# Swapping side chains on a nanobody against a Corynebacterium HTH protein

How do you grip a surface where greasy side chains sit among charged ones? Burying hydrocarbon is favorable, but a charge or backbone amide stripped of water needs a new partner. That is the problem posed by our target, an HTH cro/C1-type domain-containing protein from Corynebacterium.

Target sequence: MAATPRRKTGKPAGDNPELLRLGEHLAERRRELGRLQKETADAAGVSRSTLHAIEHGSSGVRWEKVTAVCGELGLRLLFVEDDREPAAKDAVH

Starting nanobody: ELQLVESGGGLVQAGGSLTVSCAASGFTGIVLFMGWSRQAPGKERELVAAIYLGGNTKYADTVKGRFTISRDNAKNTLYLQMNSLKPEDTAMYYCAKGDLYSDKIKVYWGQGTQVTVSG

Predicted starting complex, target first:
């Protein structure tokens, strides 16, 4: 199902286009950092199967686990009131 | 241009119902969450409800069972259905949206819509 430009079509793990986009983004970031799935899962405190599910856009994964993976991959949380001067904040719960 | 526009606030009697909405336009990142916070005069802003990518929701204890958050992805619109309203629910209600852009999670706020519960 195609809802936005640049999404991948037809991948078998999930059927929600936004979850598929998120999973693909996280997998690409992990690969850019030279990290294996097992290494990343261990560091994020999630199971390898949980990371696999996240990267393939599976529904039903708890948000806390998704945010742990995001944090391990170095995603920075910014509150944007002005695009020129973002403020650093804790991750959204 | 990026916009979050809240609407649907107003005056309602205690025990009544109200729906507020938040229309998002111009955003291109991956939507991680949308949610509602509220601030009453003289009080700190508090989280009311959030809906995350994939449909998971969270609610403040003070609104559980009375409020329902939902999102229409096709219209890029967030809703908060408020039932069994109490005077304590009187506040400015703000929409929040968290998006993923490359290596950043950016959180945006709307200007708010006033909800006033009388009686």
């Amino acid at each position: 199902m195609a809802a936005t430009p640049r999404r991948k079509t037809g991948k078998p793990a999930g059927d929600n286009p936004e979850l598929l986009r998120l999973g693909e983004h996280l997998a690409e970031r992990r690969r850019e950092l030279g990290r294996l799935q097992k290494e990343t899962a261990d560091a994020a405190g999630v199971s390898r199967s949980t990371l696999h599910a996240i990267e393939h856009g599976s529904s039903g994964v708890r948000w806390e686990k998704v945010t742990a993976v995001c944090g391990e991959l170095g995603l920075r949380l910014l509150f944007v009131e002005d695009d020129r001067e973002p403020a650093a904040k804790d991750a959204v719960h | 241009e990026l916009q979050l526009v809240e609407s649907g606030g107003g005056l309602v009697q205690a025990g009544g119902s109200l729906t507020v909405s938040c229309a998002a336009s111009g955003f291109t990142g991956i939507v991680l969450f949308m949610g509602w916070s509220r601030q009453a005069p003289g009080k700190e802003r508090e989280l009311v409800a959030a809906i995350y990518l994939g449909g998971n929701t969270k609610y403040a204890d003070t609104v559980k069972g009375r409020f329902t958050i939902s999102r229409d992805n096709a219209k890029n619109t967030l809703y908060l259905q408020m039932n069994s309203l109490k005077p304590e629910d009187t506040a400015m209600y703000y929409c929040a949206k968290g998006d993923l852009y490359s290596d950043k999670i950016k959180v945006y706020w709307g200007q708010g819509t006033q909800v006033t519960v009388s009686g």

Every structure and binding outcome here is computed rather than measured. Numbering is sequential along each chain, not an antibody scheme. Swaps are always in the binder, and each variant is built on the running best and compared with it.

## Asparagine 56 to glutamate

Asn56 sits in CDR2, with unknown contacts because the starting design has no reliable pose. If it became glutamate, binding would probably be compromised. This variant cannot be placed either, so contacts offer no explanation.

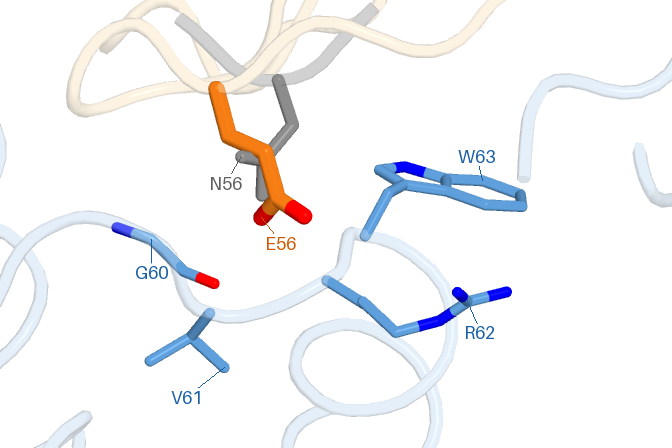
Asparagine 56 (gray) to glutamate (orange), with target Val61, Arg62 and Trp63 (blue). Throughout, dashed lines are the polar contacts of just the one model drawn; the text goes by what most predictions agree on, which may be fewer bonds.

## Leucine 53 to isoleucine, serine 102 to glycine

Leu53 in CDR2 and Ser102 in CDR3 likewise have no known partners. Introduced together, isoleucine and glycine are a predicted improvement, and both carry forward.

Ile53 nestles against target Glu18, Leu19, Leu22 and Trp63, while the Gly102 backbone hydrogen-bonds to target His25. A snugger hydrophobic fit and a more pliable loop may both contribute.

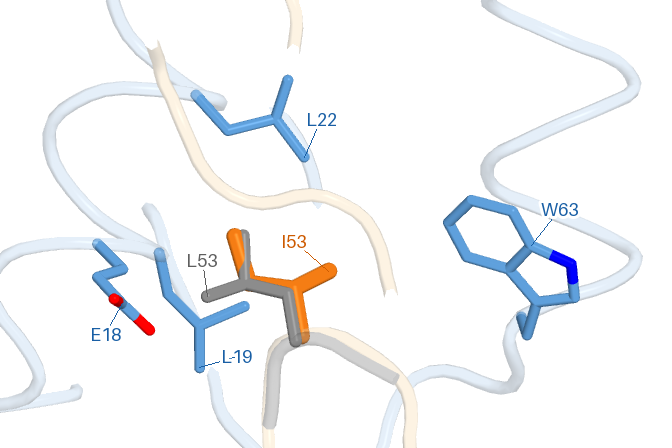
Leucine 53 to isoleucine, with target Glu18, Leu19, Leu22 and Trp63.

## Leucine 32 to tyrosine, asparagine 56 to isoleucine

Leu32 in CDR1 rests on target Leu22 and Trp63, and Asn56 grazes target Val61, Arg62 and Trp63. With tyrosine and isoleucine, the interface is expected to become far weaker. No dependable pose remains, possibly because tyrosine crowds a hydrophobic patch, though either swap could be responsible.

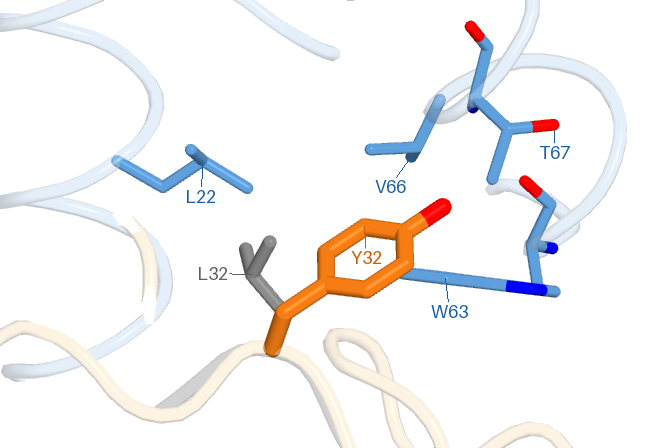
Leucine 32 to tyrosine, overlaid on the earlier pose, with target Leu22 and Trp63.

## Aspartate 103 to asparagine, lysine 104 to threonine

In CDR3, Asp103 brushes target Arg29 and Gly74 through Arg76, while Lys104 just reaches target Val80 and Glu81. With asparagine and threonine, predicted affinity goes up, making this the running best.

The pose shifts. Asn103 meets target Arg29 and Leu75 and pairs backbones with Arg76, and Thr104 lies on target Leu78. Binder Val107 gains backbone hydrogen bonds to target Leu78 and Val80, while binder Ile30 leaves target His25. Pairing CDR3 with the target's strand probably explains the gain.

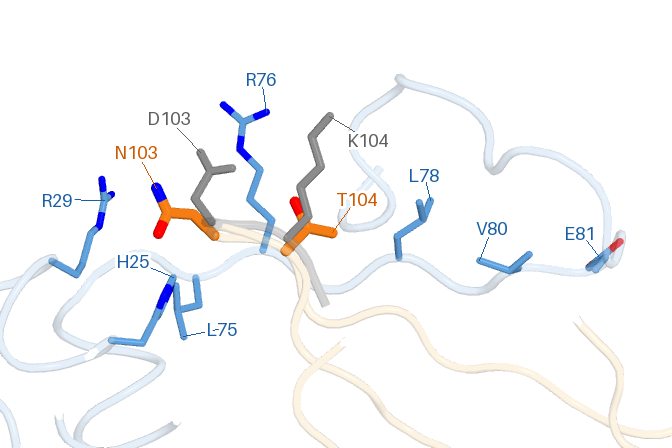
Aspartate 103 to asparagine and lysine 104 to threonine, with target Arg29, Arg76 and Leu78.

## Leucine 32 to tryptophan, tyrosine 108 to serine

Leu32 contacts target Leu22 and Trp63, and CDR3's Tyr108 covers target Val80. Following these swaps, the target is predicted to be bound far worse than by the running best. The pose becomes uncertain, perhaps from excess bulk at 32, lost packing at 108, or both.

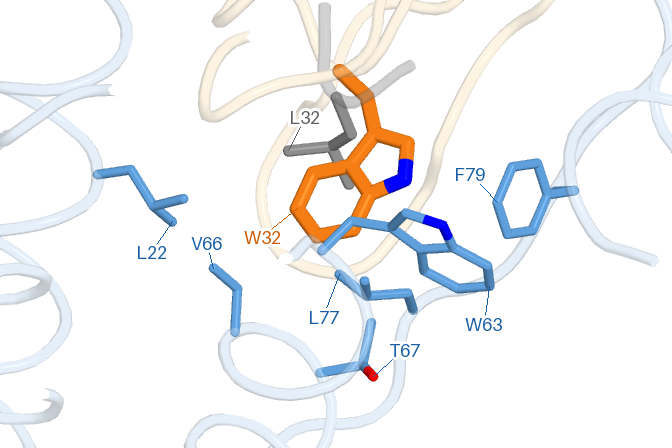
Leucine 32 to tryptophan, with target Leu22, Trp63 and Phe79.

## Isoleucine 30 to phenylalanine

Ile30 in CDR1 leans on target Arg21 and Leu22. If it became phenylalanine, binding would probably be severely compromised. The binder no longer docks convincingly, suggesting that this helix face suits a compact branched chain better than a broad ring.

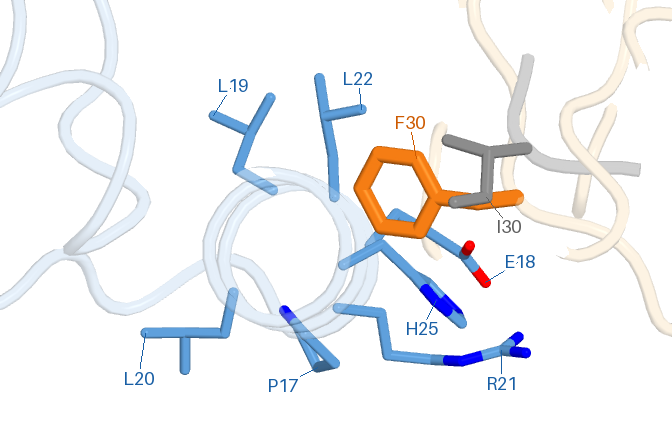
Isoleucine 30 to phenylalanine, with target Arg21, Leu22 and His25.

## Asparagine 103 to aspartate

Asn103 touches target Arg29 and Leu75 and bonds to the Arg76 backbone. Restoring aspartate is a computed improvement, and it stays.

Asp103 keeps the backbone bond and adds salt bridges to target Arg29 and Arg76, so complementary charge is the likely benefit. Binder Ile30 also regains target His25. In hindsight, threonine 104 probably drove the earlier paired gain.

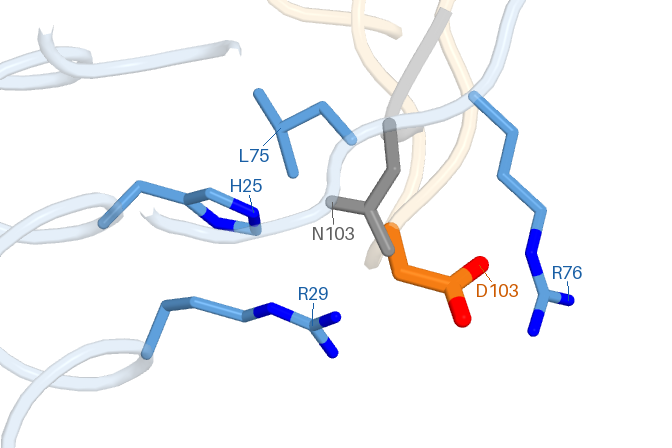
Asparagine 103 to aspartate, with target Arg29 and Arg76.

## Phenylalanine 33 to serine, tyrosine 52 to asparagine

Phe33 in CDR1 covers target Ala91 and Val92. Tyr52 in CDR2 presses on target Trp63 and Ala91, hydrogen-bonding to the latter's backbone. With serine and asparagine, the modelled interface becomes far weaker. No clear pose survives, plausibly because small polar groups cannot replace the rings' packing surface.

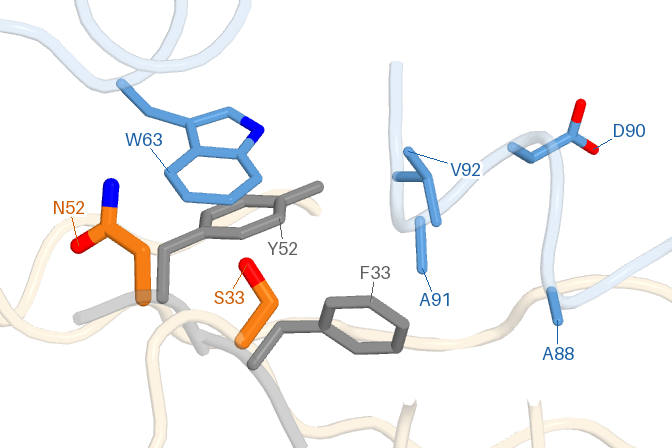
Phenylalanine 33 to serine and tyrosine 52 to asparagine, overlaid on the earlier pose, with target Trp63, Ala91 and Val92.

## Lysine 58 to asparagine, threonine 104 to tyrosine

Lys58 in CDR2 hydrogen-bonds to the target's Asp90 backbone, and Thr104 now only skims target Arg76 and Leu78. With asparagine and tyrosine, predicted affinity drops sharply.

Tyr104 lies against both residues, but Asn58 finds no lasting partner, and binder Phe33 loses target Ala91 and Val92. A loosened hold on the target's tail seems to outweigh the added packing.

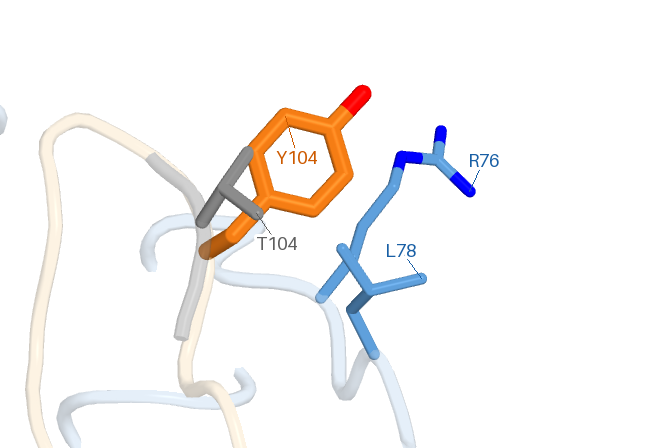
Threonine 104 to tyrosine, with target Arg76 and Leu78.

## Glycine 102 to serine

The Gly102 backbone hydrogen-bonds to target His25. Following a return to serine, the target is expected to be bound worse than by the running best. The bond persists, so contacts do not explain this. Glycine may simply accommodate the loop's turn more easily.

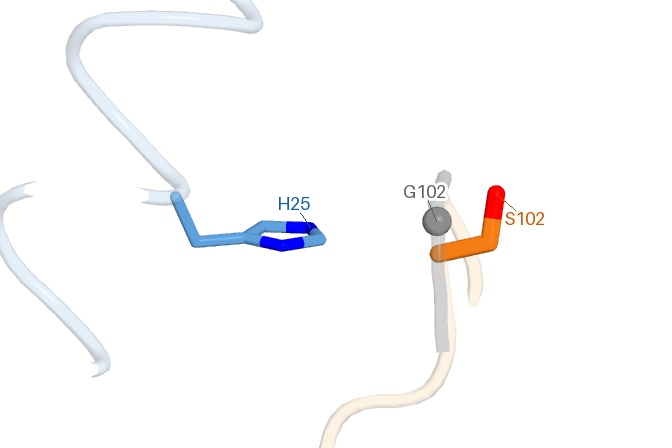
Glycine 102 to serine, with target His25.

## Isoleucine 30 to leucine, valine 107 to leucine

Ile30 sits against target Arg21, Leu22 and His25. Val107 in CDR3 pairs backbones with target Leu78 and Val80 and touches Phe79. If both became leucine, binding would probably suffer badly. The pose turns unreliable although both remain hydrophobic, hinting that shape matters at one position or both.

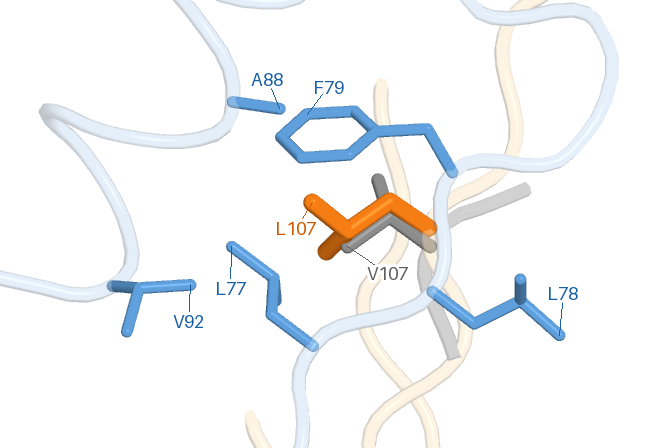
Valine 107 to leucine, with target Leu78, Phe79 and Ala88.

## Alanine 50 to leucine

Ala50 in CDR2 makes glancing contact with target Ala91. Introduced here, leucine is a large predicted setback.

Leu50 presses on that alanine, but binder Phe33, Leu47 and Lys58 lose target Val92, Ala91 and Asp90, respectively. The extra bulk probably wedges the tail away.

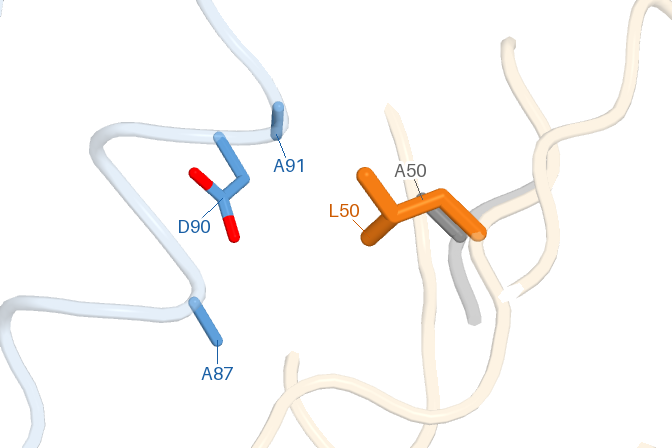
Alanine 50 to leucine, with target Ala87, Asp90 and Ala91.

## Asparagine 56 to glutamate, in a different background

Asn56 lightly touches target Val61, Arg62 and Trp63. With glutamate, the interface is predicted to become stronger, and the swap carries forward.

Glu56 lies along target Arg62, forms a salt bridge with it and hydrogen-bonds to the target's Trp63 backbone. The same swap set back the starting design, so it presumably pays only once other contacts hold it near the arginine.

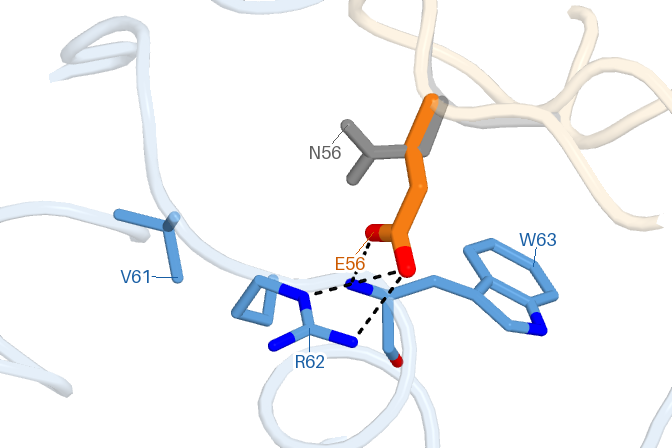
Asparagine 56 to glutamate, with target Val61, Arg62 and Trp63.

## Valine 31 to alanine, isoleucine 105 to valine

Val31 in CDR1 grazes target Glu18. Ile105 in CDR3 spans target Leu75 and Leu77 and pairs backbones with Arg76 and Leu78. With alanine and valine, computed affinity goes down.

Ala31 keeps the faint contact, and Val105 keeps the backbone bonds but misses target Leu75, which is the likelier cost.

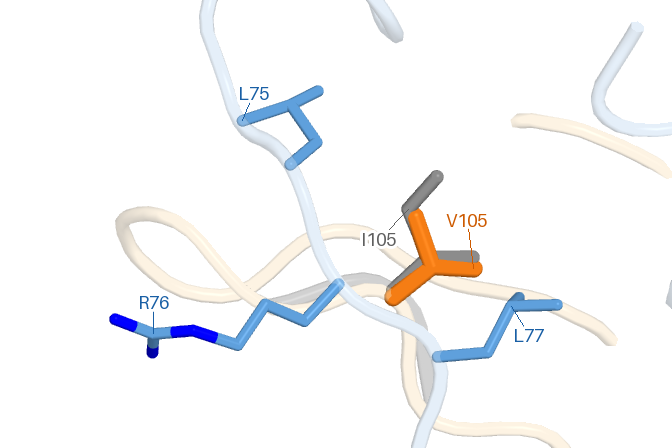
Isoleucine 105 to valine, with target Leu75, Arg76 and Leu77.

## Isoleucine 105 to methionine

Here Ile105, resting on target Leu75 and Leu77, changes alone. With methionine, the target is predicted to be bound less well than by the running best.

Met105 keeps the backbone bonds but trades target Leu75 for Val92, and binder Phe33 loses target Trp63. As with valine, leaving Leu75 uncovered may matter.

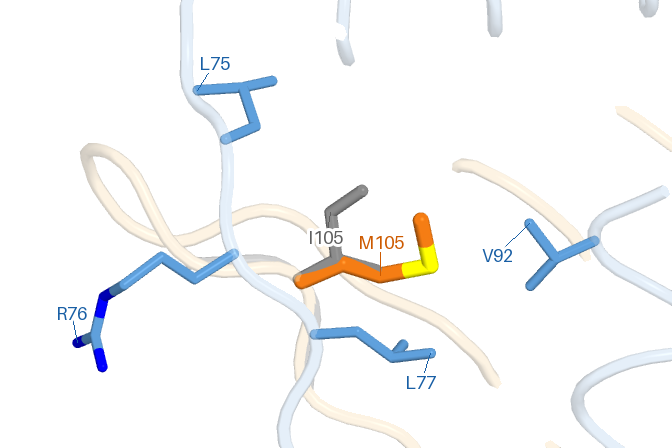
Isoleucine 105 to methionine, with target Leu75, Leu77 and Val92.

## Isoleucine 30 to asparagine, tyrosine 108 to isoleucine

Ile30 meets target Arg21, Leu22 and His25, and Tyr108 meets target Val80. If asparagine and isoleucine replaced them, binding would probably be greatly compromised. No trustworthy pose emerges. A polar amide may suit the helix face poorly, but the missing ring could also contribute.

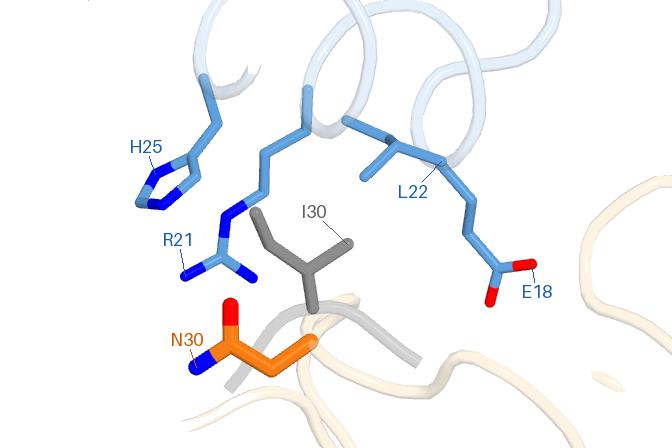
Isoleucine 30 to asparagine, overlaid on the earlier pose, with target Arg21, Leu22 and His25.

## Aspartate 103 to serine, threonine 104 to tyrosine

In the current model, Asp103 pairs backbones with target Arg76 without its earlier salt bridges, and Thr104 skims target Arg76 and Leu78. Together, serine and tyrosine are a predicted setback.

Tyr104 settles on target Leu78, but Ser103 loses the backbone bond and binder Lys58 releases target Asp90. Frayed strand pairing is a plausible cause.

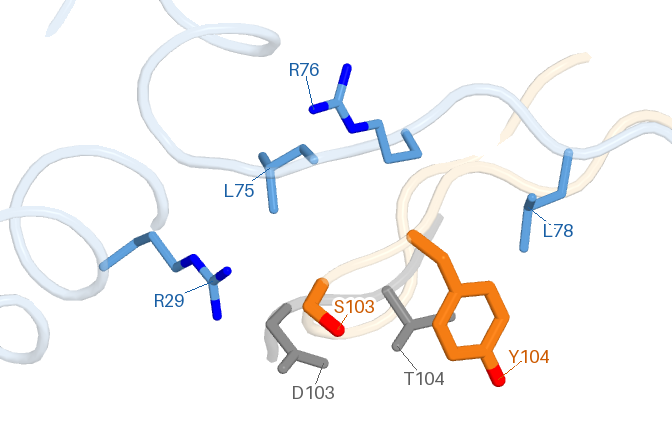
Aspartate 103 to serine and threonine 104 to tyrosine, with target Arg29, Arg76 and Leu78.

## Threonine 104 to aspartate, valine 107 to leucine

Thr104 brushes target Arg76 and Leu78, while Val107 pairs with the target's strand and contacts its Phe79. With aspartate and leucine, the interface is expected to become weaker.

Asp104 forms a salt bridge with target Arg76, and Leu107 also reaches target Ala88. However, binder Glu56 and Lys106 lose packing against target Arg62 and Leu78, and binder Lys58 loses its bond to target Asp90. Those losses apparently outweigh the local gains.

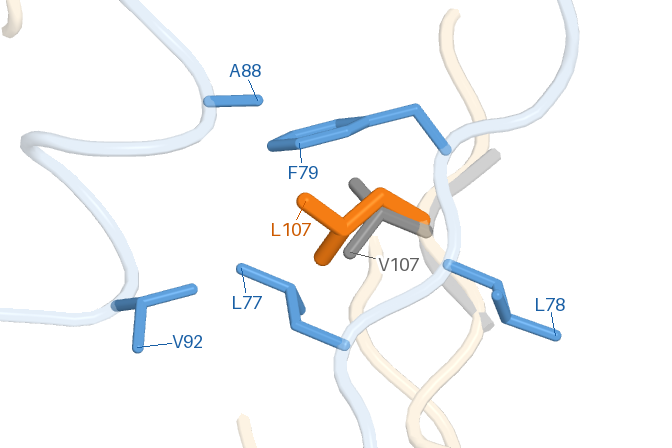
Valine 107 to leucine, with target Leu78, Phe79 and Ala88.

## What this target wants

The best design combines leucine 53 to isoleucine, asparagine 56 to glutamate, serine 102 to glycine and lysine 104 to threonine. It ranks far above the start, with a confidently predicted interface.

Final sequence: ELQLVESGGGLVQAGGSLTVSCAASGFTGIVLFMGWSRQAPGKERELVAAIYIGGETKYADTVKGRFTISRDNAKNTLYLQMNSLKPEDTAMYYCAKGDLYGDTIKVYWGQGTQVTVSG

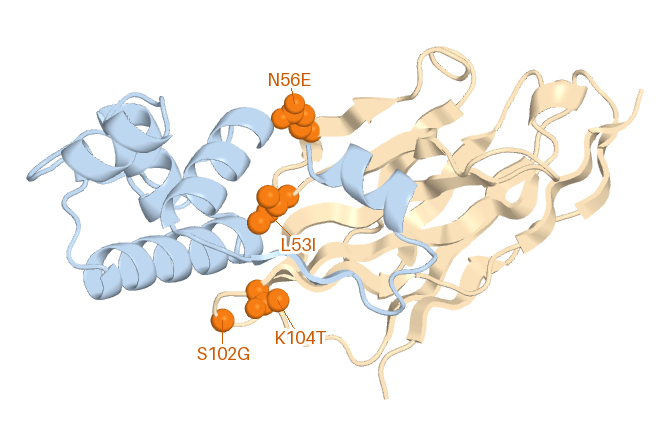
The final complex, with the target pale blue, the binder pale orange and side chains that differ from the start as orange spheres.

The predictions favor branched hydrophobic side chains, binder Ile30, Leu32 and Ile53, on the helical patch around target Leu22 and Trp63, with an acid at 56 facing target Arg62. Along the target's strand, they favor backbone pairing through binder Asp103, Ile105 and Val107, supported by glycine at 102 and a modest threonine at 104. Around the target's tail, they favor aromatic rings at binder positions 33 and 52, lysine at 58 and a small residue at 50.

They argue against extra bulk at 30 or 50, serine at 102, and replacements at 105 that abandon target Leu75. Rings at 32 or 104, leucine at 107 and loss of Tyr108 also look risky, though these appear only in paired swaps. Above all, they disfavor adding a local contact at the expense of established ones elsewhere.